# Side-chain replacements in a nanobody against coatomer subunit delta

The surface in question on metazoan coatomer subunit delta comprises one face of a helix, a neighboring strand and the adjoining loops. It mixes hydrophobic side chains with acidic and basic ones. The binder is a 120-residue nanobody (VHH), with binding loops CDR1, CDR2 and CDR3.

Target sequence: MVLLMASIITKTGKKLVARQFVNEMTRSRLEGLLDAFSKLVGTDASQRQHTFVETDSVRYVYQPLDDVYVVLSYSRILSK

Starting nanobody sequence: QVQLQESGGGLVQAGGSLRLSCAASGSISGDSWMGWYRQAPGKQRELVAAISRSGSALYANSVKGRFTISRDNAANTVYLQMNSLKPEDTAVYYCNVLIIGDDSGAEQYWGQGTQVTVSS

Co-folded model of the target and the binder:
């Protein structure tokens, strides 16, 4: 898996810090992937116990910390 | 635009079972999640379960072991099998589709909700 982005977001999905690690994808696309994470996780208080979420193309590894999530977004698709 | 049609809600005794279904119409391209959220009166809407196109599932802790989510990608339909129902499962259950877009960001669609009532 390839690390795409490391980020800190609020539990409502506001992006506080983001660092992109790949240059073959646009920043807009990477931020869209992070937006999907926040919509999946950020609307559910009962998900505090999950440490990762996988889609078909992306794995999000995250840690809740106070009022934020610290999120590492990885590519699952090697050929893309 | 995606339109969602929910079914399977109703009244059931504690200990009973219900199966919710939600069929999506319209285009679901690429990576997506389908799932169920619920909201009881006076409470915030919470995730119950969600499943990715590849079958990765998430469950709320309060339903693990009792509820099973599944997805038929050919039919664009998500199911929630609810067993061992408790009065605290009483809520409006909403179908949800999250499409993980490319440059246009993620798009989220909601159903109208179906009432599930569990009597003691």

All structures and binding changes described here are computed predictions, not measurements. Residues are numbered sequentially along each chain, not by an antibody convention. Each candidate carries replacements in the nanobody and is compared with the incumbent, the best design up to that point. The first incumbent is the starting nanobody, which cannot be placed reliably on the target.

## 1. L98F

Binder Leu98, in CDR3, has no assignable contacts and is exchanged for a larger, aromatic residue. Applied to the incumbent, L98F is predicted to disfavor binding. The candidate's placement is also uncertain, so contacts offer no explanation, and Leu98 stays.

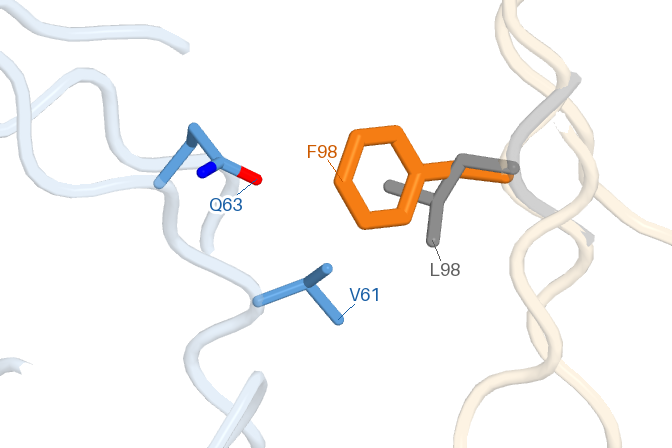
L98F near target Val61 and Gln63, with the old binder laid onto the new pose; in close-ups the old side chain is gray, the new one orange and the target's residues blue. Here and below, any dashes link polar atoms that lie close in one sampled model; only those that persist from model to model count as bonds in the text.

## 2. D31F/W33A

In CDR1, binder Asp31 becomes aromatic while Trp33 shrinks to alanine; neither has known partners. With D31F/W33A, the modelled complex seems more loosely bound. No dependable arrangement emerges, and the two effects cannot be separated. Both are discarded.

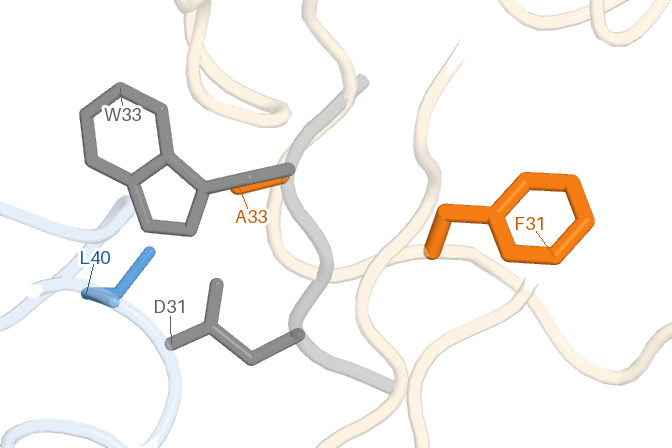
D31F/W33A near target Leu40, with the old binder laid onto the new pose.

## 3. L98I

Binder Leu98, with its partners undefined, becomes its branched isomer. The L98I variant shows predicted affinity parity. Its placement remains uncertain, although conserved size and hydrophobicity would fit the lack of change. The incumbent stands.

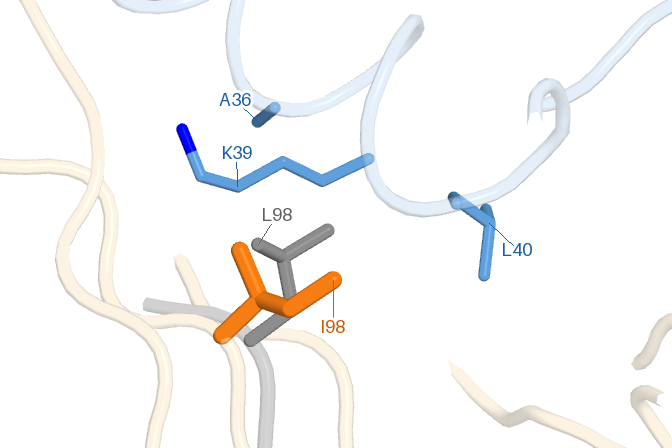
L98I with target Ala36, Lys39 and Leu40.

## 4. Y59F/D103N

Binder Tyr59 in CDR2 loses its hydroxyl and Asp103 in CDR3 loses its charge; neither has established contacts. Predicted binding with Y59F/D103N holds. These conservative replacements leave the docking unresolved and are not retained.

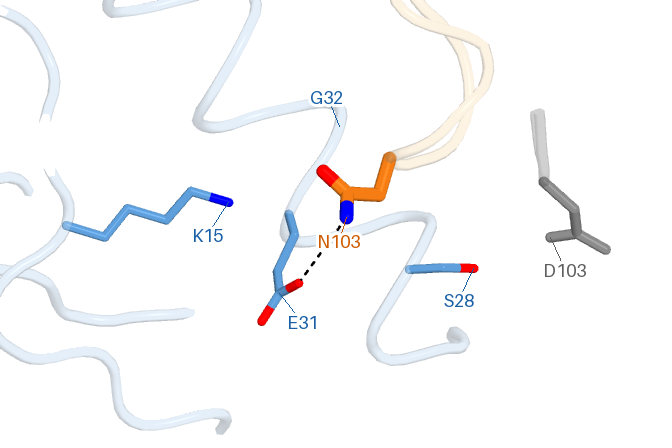
D103N near target Lys15, Ser28, Glu31 and Gly32, with the old binder laid onto the new pose.

## 5. D31R/L98V

The charge at binder Asp31 is reversed and Leu98 is shortened, again without known partners. The computed effect of D31R/L98V on target binding is unfavorable. No trustworthy interface indicates which replacement is responsible, and both are dropped.

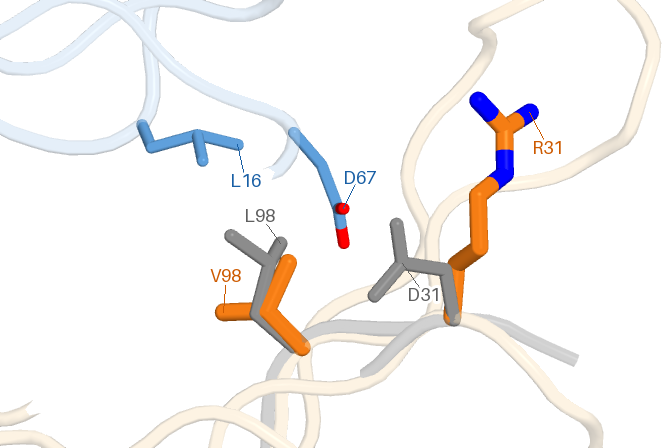
D31R/L98V near target Leu16 and Asp67, with the old binder laid onto the new pose.

## 6. S54G/L98F

Binder Ser54 in CDR2 loses its side chain while Leu98 becomes phenylalanine; the contacts of both are undetermined. Applied to the incumbent, S54G/L98F is expected to disfavor binding and is set aside. The placement stays unreliable. L98F is detrimental alone, so the result says little about glycine.

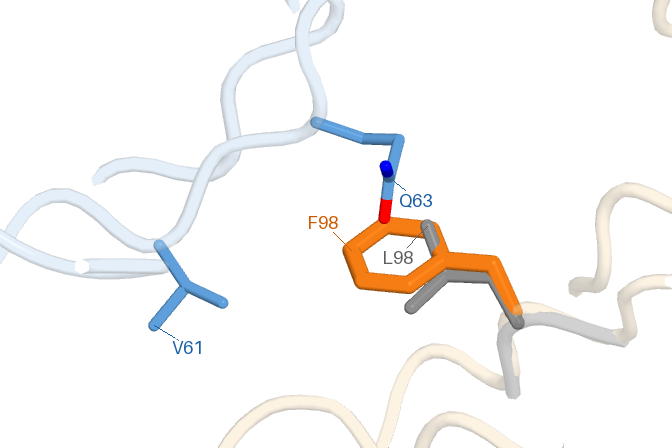
L98F near target Val61 and Gln63, with the old binder laid onto the new pose.

## 7. W33D/R53E

Acidic residues replace binder Trp33 and CDR2 Arg53, neither of which has defined partners. With W33D/R53E, the predicted complex seems more loosely bound, and the pair is rejected. Added negative charge might suit the target's acidic patches poorly, but there is no credible docking to support this inference.

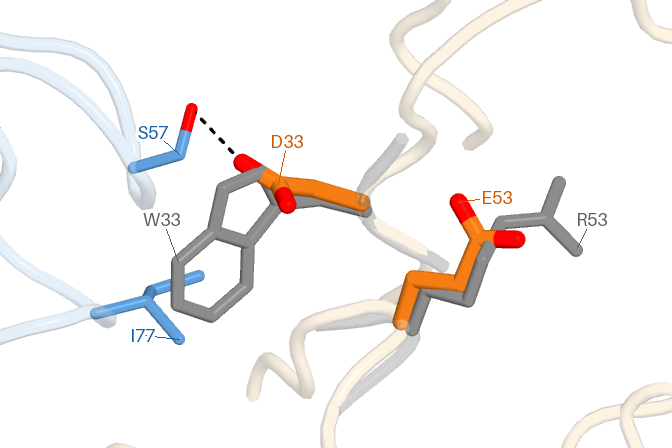
W33D/R53E near target Ser57 and Ile77, with the old binder laid onto the new pose.

## 8. D31Y/D102T

Binder Asp31 and CDR3 Asp102, both without assigned contacts, become uncharged residues bearing hydroxyls. The D31Y/D102T variant shows a predicted affinity loss. Its orientation is unsettled, leaving the loss unexplained, and both aspartates stay.

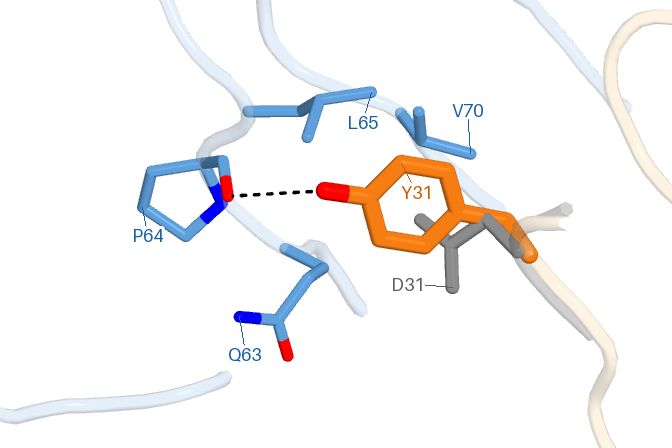
D31Y near target Gln63, Pro64, Leu65 and Val70, with the old binder laid onto the new pose.

## 9. S54R

Binder Ser54, whose partners are unknown, becomes a long, basic arginine. Predicted binding with S54R worsens. The candidate finds no reliable position on the target, and positive charge here is evidently insufficient in this background. Serine is kept.

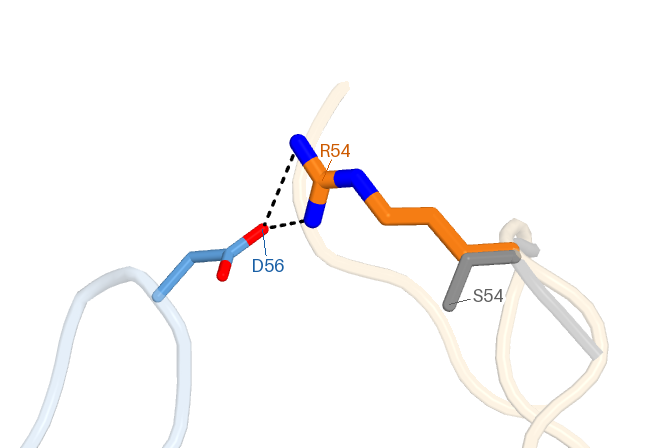
S54R near target Asp56, with the old binder laid onto the new pose.

## 10. W33F

Binder Trp33, with no identifiable contacts, gives way to a smaller aromatic ring. The computed effect of W33F on target binding is favorable, and this candidate becomes the incumbent.

The nanobody now adopts a well-defined position, with its Phe33 resting against target Leu40, Val53, Glu54 and Thr55. A single ring plausibly fits this partly hydrophobic patch between helix and strand better than the bulkier indole. The earlier alanine and aspartate would supply little nonpolar surface, though each came with another replacement.

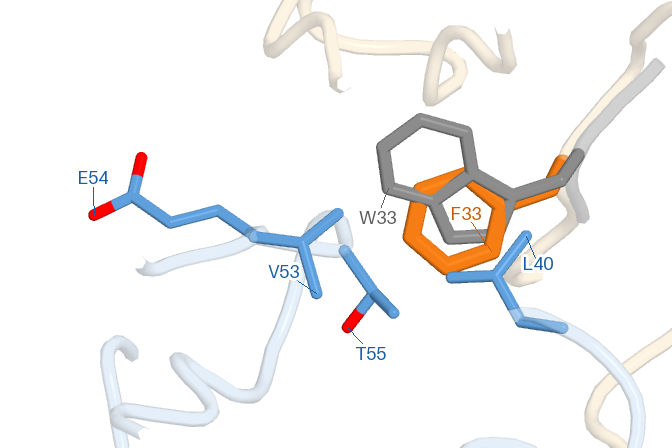
W33F with target Leu40, Val53, Glu54 and Thr55.

## 11. D31R/S54G

Binder Asp31 hydrogen-bonds to target Thr55 and Ser57 and to the backbone of Asp56 and Ser57, despite lying near the like charge of Asp56. The backbone of binder Ser54 also bonds to target Asp56. Applied to the incumbent, D31R/S54G is predicted to disfavor binding strongly.

The defined docking disappears, and the pair is discarded. Arginine might seem a better neighbor for an acidic loop, but it cannot accept hydrogen bonds as a carboxylate does. Glycine may also loosen CDR2, and neither effect is isolated.

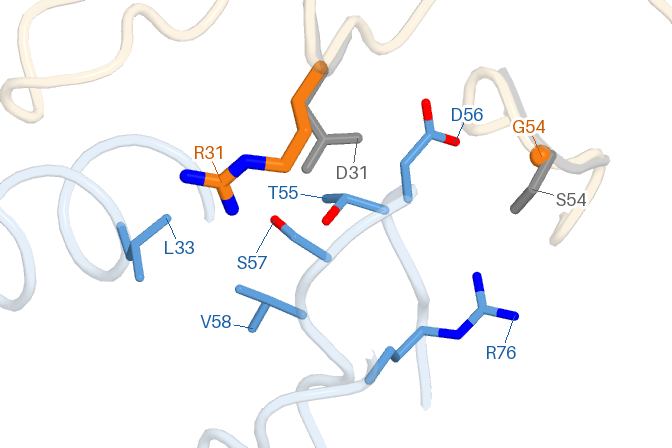
D31R/S54G near target Leu33, Thr55 to Val58 and Arg76, with the variant laid onto the earlier design's pose.

## 12. L98F/D102V

Binder Leu98 lies against Ala36, Lys39 and Leu40 of the target helix, and binder Asp102 forms a salt bridge with target Arg29. With L98F/D102V, the modelled complex seems far more loosely bound.

The candidate can no longer be placed reliably and is dropped. Phenylalanine may crowd the helix, consistent with its earlier showing, while valine cannot form the salt bridge. Their shares of the loss are unknown.

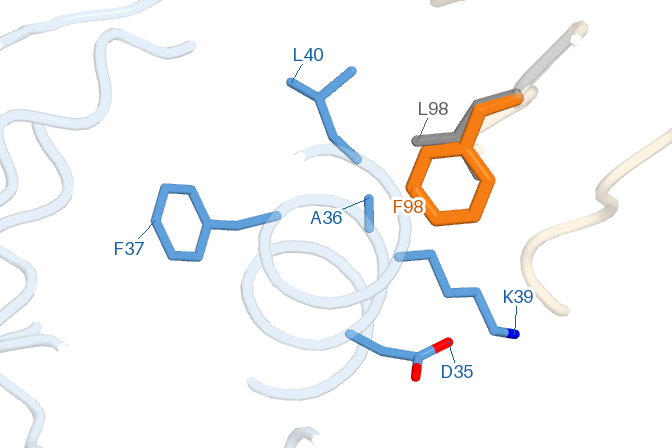
L98F near target Asp35, Ala36, Phe37, Lys39 and Leu40, with the variant laid onto the earlier design's pose.

## 13. G101P

Binder Gly101, in CDR3, makes no consistent contact with the target. The G101P variant shows a predicted affinity gain and becomes the incumbent.

Binder Pro101 sits against target Gly32 and Leu33, and its backbone hydrogen-bonds to target Arg29, while binder Ile100 loses contact with target Ala36. Glycine leaves the helix surface open, which probably lets the proline ring approach closely. Proline may also stiffen the loop in a suitable shape.

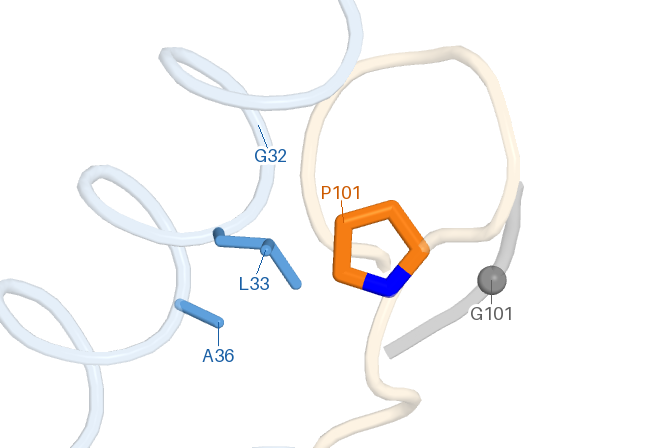
G101P with target Gly32, Leu33 and Ala36.

## 14. L58F/L98F

Binder Leu58 in CDR2 contacts target Leu40 and Val53, while binder Leu98 contacts target Ala36, Lys39 and Leu40. Predicted binding with L58F/L98F worsens sharply.

No dependable docking remains, and both leucines stay. Enlarging residues on both sides of target Leu40 may overfill the hydrophobic center. Because L98F is unfavorable alone, Phe58 cannot be judged separately.

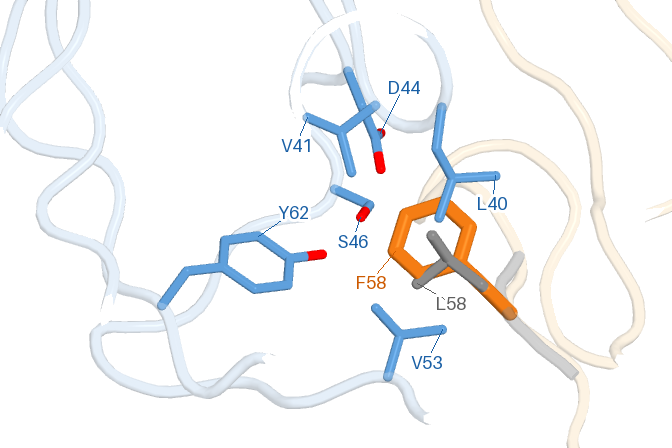
L58F near target Leu40, Val41, Asp44, Ser46, Val53 and Tyr62, with the variant laid onto the earlier design's pose.

## 15. S54K/Y59K

Binder Ser54 hydrogen-bonds to target Asp56 through both backbone and side chain, whereas binder Tyr59 has no lasting target contact. The computed effect of S54K/Y59K on target binding is favorable, and both lysines are carried forward.

Binder Lys54 lies along target Glu54 and Thr55 and forms a salt bridge with Glu54. Binder Lys59 only grazes target Arg48, and binder Ser52 gains contact with target Thr55. The salt bridge is a plausible contributor, but neither lysine is tested alone. Arginine at position 54 is unfavorable in the starting nanobody, so any benefit may depend on side-chain shape or an already settled interface.

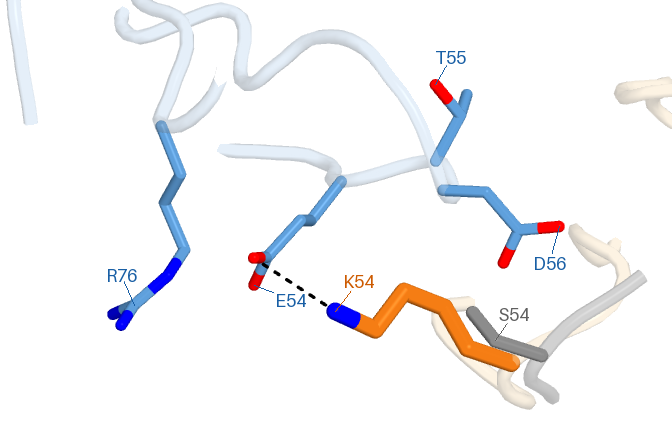
S54K with target Glu54, Thr55, Asp56 and Arg76.

## 16. S104Y/G105P

In CDR3, binder Ser104 brushes target Gly32, and binder Gly105 lightly contacts target Gly32 and Asp35. Applied to the incumbent, S104Y/G105P is predicted to favor binding, and the pair is adopted.

Binder Tyr104 covers target Glu31, Gly32 and Asp35 and makes a backbone-to-backbone hydrogen bond with target Ser28. Binder Asp103 also gains a hydrogen bond to that serine, while Pro105 only skims target Asp35 and Lys39. The tyrosine may bury more of the helix as the proline restrains the loop, but the gain belongs to the pair.

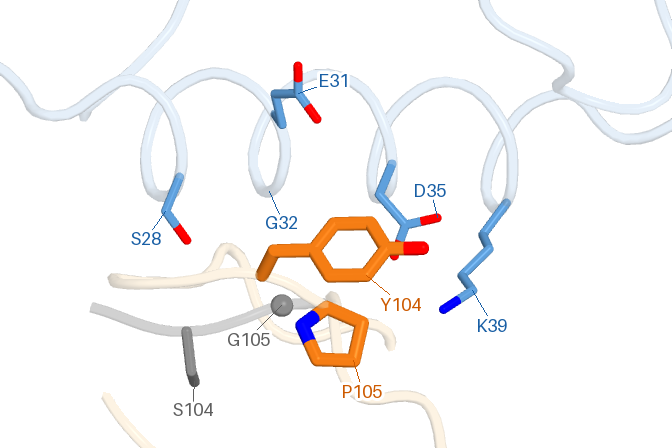
S104Y/G105P with target Ser28, Glu31, Gly32, Asp35 and Lys39.

## 17. A106Q

Binder Ala106, in CDR3, nestles against target Asp35 and Ala36, and its backbone hydrogen-bonds to target Asp35 and Lys39. With A106Q, the modelled complex seems much more loosely bound, and alanine is retained.

Binder Gln106 contacts target Asp35, Ala36 and Lys39 and hydrogen-bonds to Lys39, while binder Asp102 gains a salt bridge and a backbone bond with target Arg29. However, the backbone bonds at position 106 vanish, binder Asp103 and Tyr104 lose their bonds to target Ser28, and Tyr104 leaves target Glu31. The longer side chain probably shifts CDR3 along the helix, at a cost the new contacts do not repay.

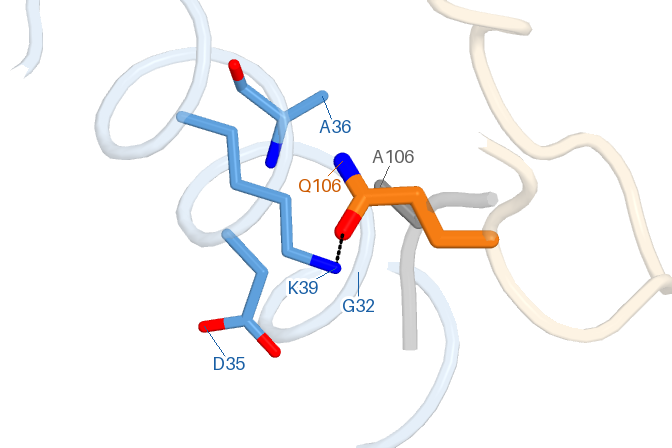
A106Q with target Gly32, Asp35, Ala36 and Lys39.

## 18. F33L/A106P

Binder Phe33 contacts target Leu40, Val53 and Thr55, while binder Ala106 meets target Asp35, Ala36 and Lys39. The F33L/A106P variant shows a large predicted affinity loss and is rejected.

Its position on the target becomes uncertain. Leucine may fill the central patch less well than a flat ring, and proline lacks a backbone amide hydrogen to donate to the target. Either or both could account for the loss.

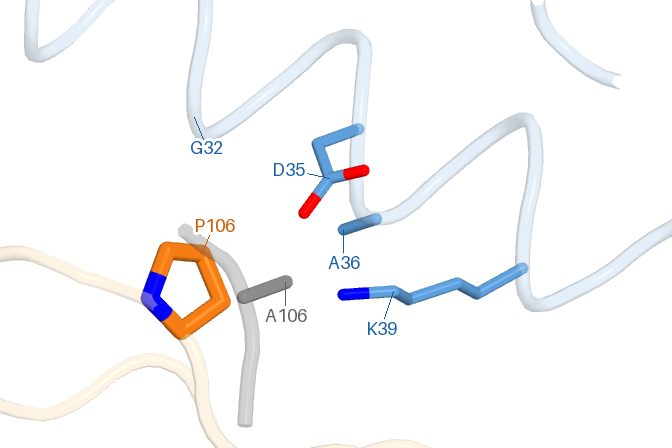
A106P near target Gly32, Asp35, Ala36 and Lys39, with the variant laid onto the earlier design's pose.

## 19. L98G

Binder Leu98, which rests on target Ala36, Lys39 and Leu40, loses its side chain entirely. Predicted binding with L98G worsens greatly, and the incumbent stands.

The docking is again unresolved, probably because glycine leaves a cavity and adds flexibility. With isoleucine neutral and phenylalanine unfavorable in the starting nanobody, and valine unfavorable alongside D31R, the position appears to suit an aliphatic side chain of leucine's size.

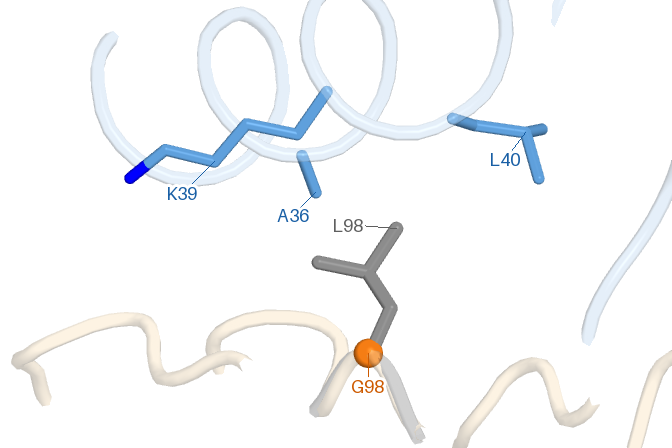
L98G near target Ala36, Lys39 and Leu40, with the variant laid onto the earlier design's pose.

## The resulting design

The best design overall is candidate 16, carrying W33F/S54K/Y59K/G101P/S104Y/G105P. Its predicted binding is far better than that of the starting nanobody, and its interface is modelled with confidence.

Final nanobody sequence: QVQLQESGGGLVQAGGSLRLSCAASGSISGDSFMGWYRQAPGKQRELVAAISRKGSALKANSVKGRFTISRDNAANTVYLQMNSLKPEDTAVYYCNVLIIPDDYPAEQYWGQGTQVTVSS

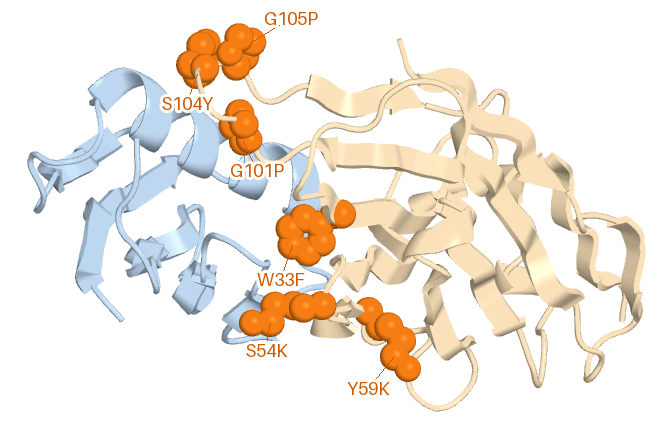
The whole final complex, with the target pale blue, the binder pale orange and the side chains that differ from the start shown as orange spheres.

## What the predictions favor on this target

The predictions favor a closely fitted hydrophobic center around target Ala36, Leu40 and Val53. The binder supplies it with phenylalanine at position 33 and leucines at 58 and 98. Its framework Tyr37 adds hydrogen bonding to the backbone of target Lys39 and Leu40.

Along the target helix, the preferred CDR3 has proline at 101 over target Gly32 and Leu33, the Tyr104 and Pro105 pair, and a small alanine at 106. This arrangement preserves backbone hydrogen bonds to target Ser28, Asp35 and Lys39.

The target's acidic strand and loop call for polar partners. Binder Asp31 hydrogen-bonds to the loop from Thr55 to Ser57, binder Arg53 pairs with target Asp56, and binder Lys54, introduced together with Lys59, pairs with target Glu54.

The predictions argue against tryptophan at binder position 33, phenylalanine or glycine at 98, and glutamine at 106. Replacing binder Asp31 also looks risky, although it is only tested in combination. Added contacts are not favored when they displace the bonds that hold CDR3 against the helix.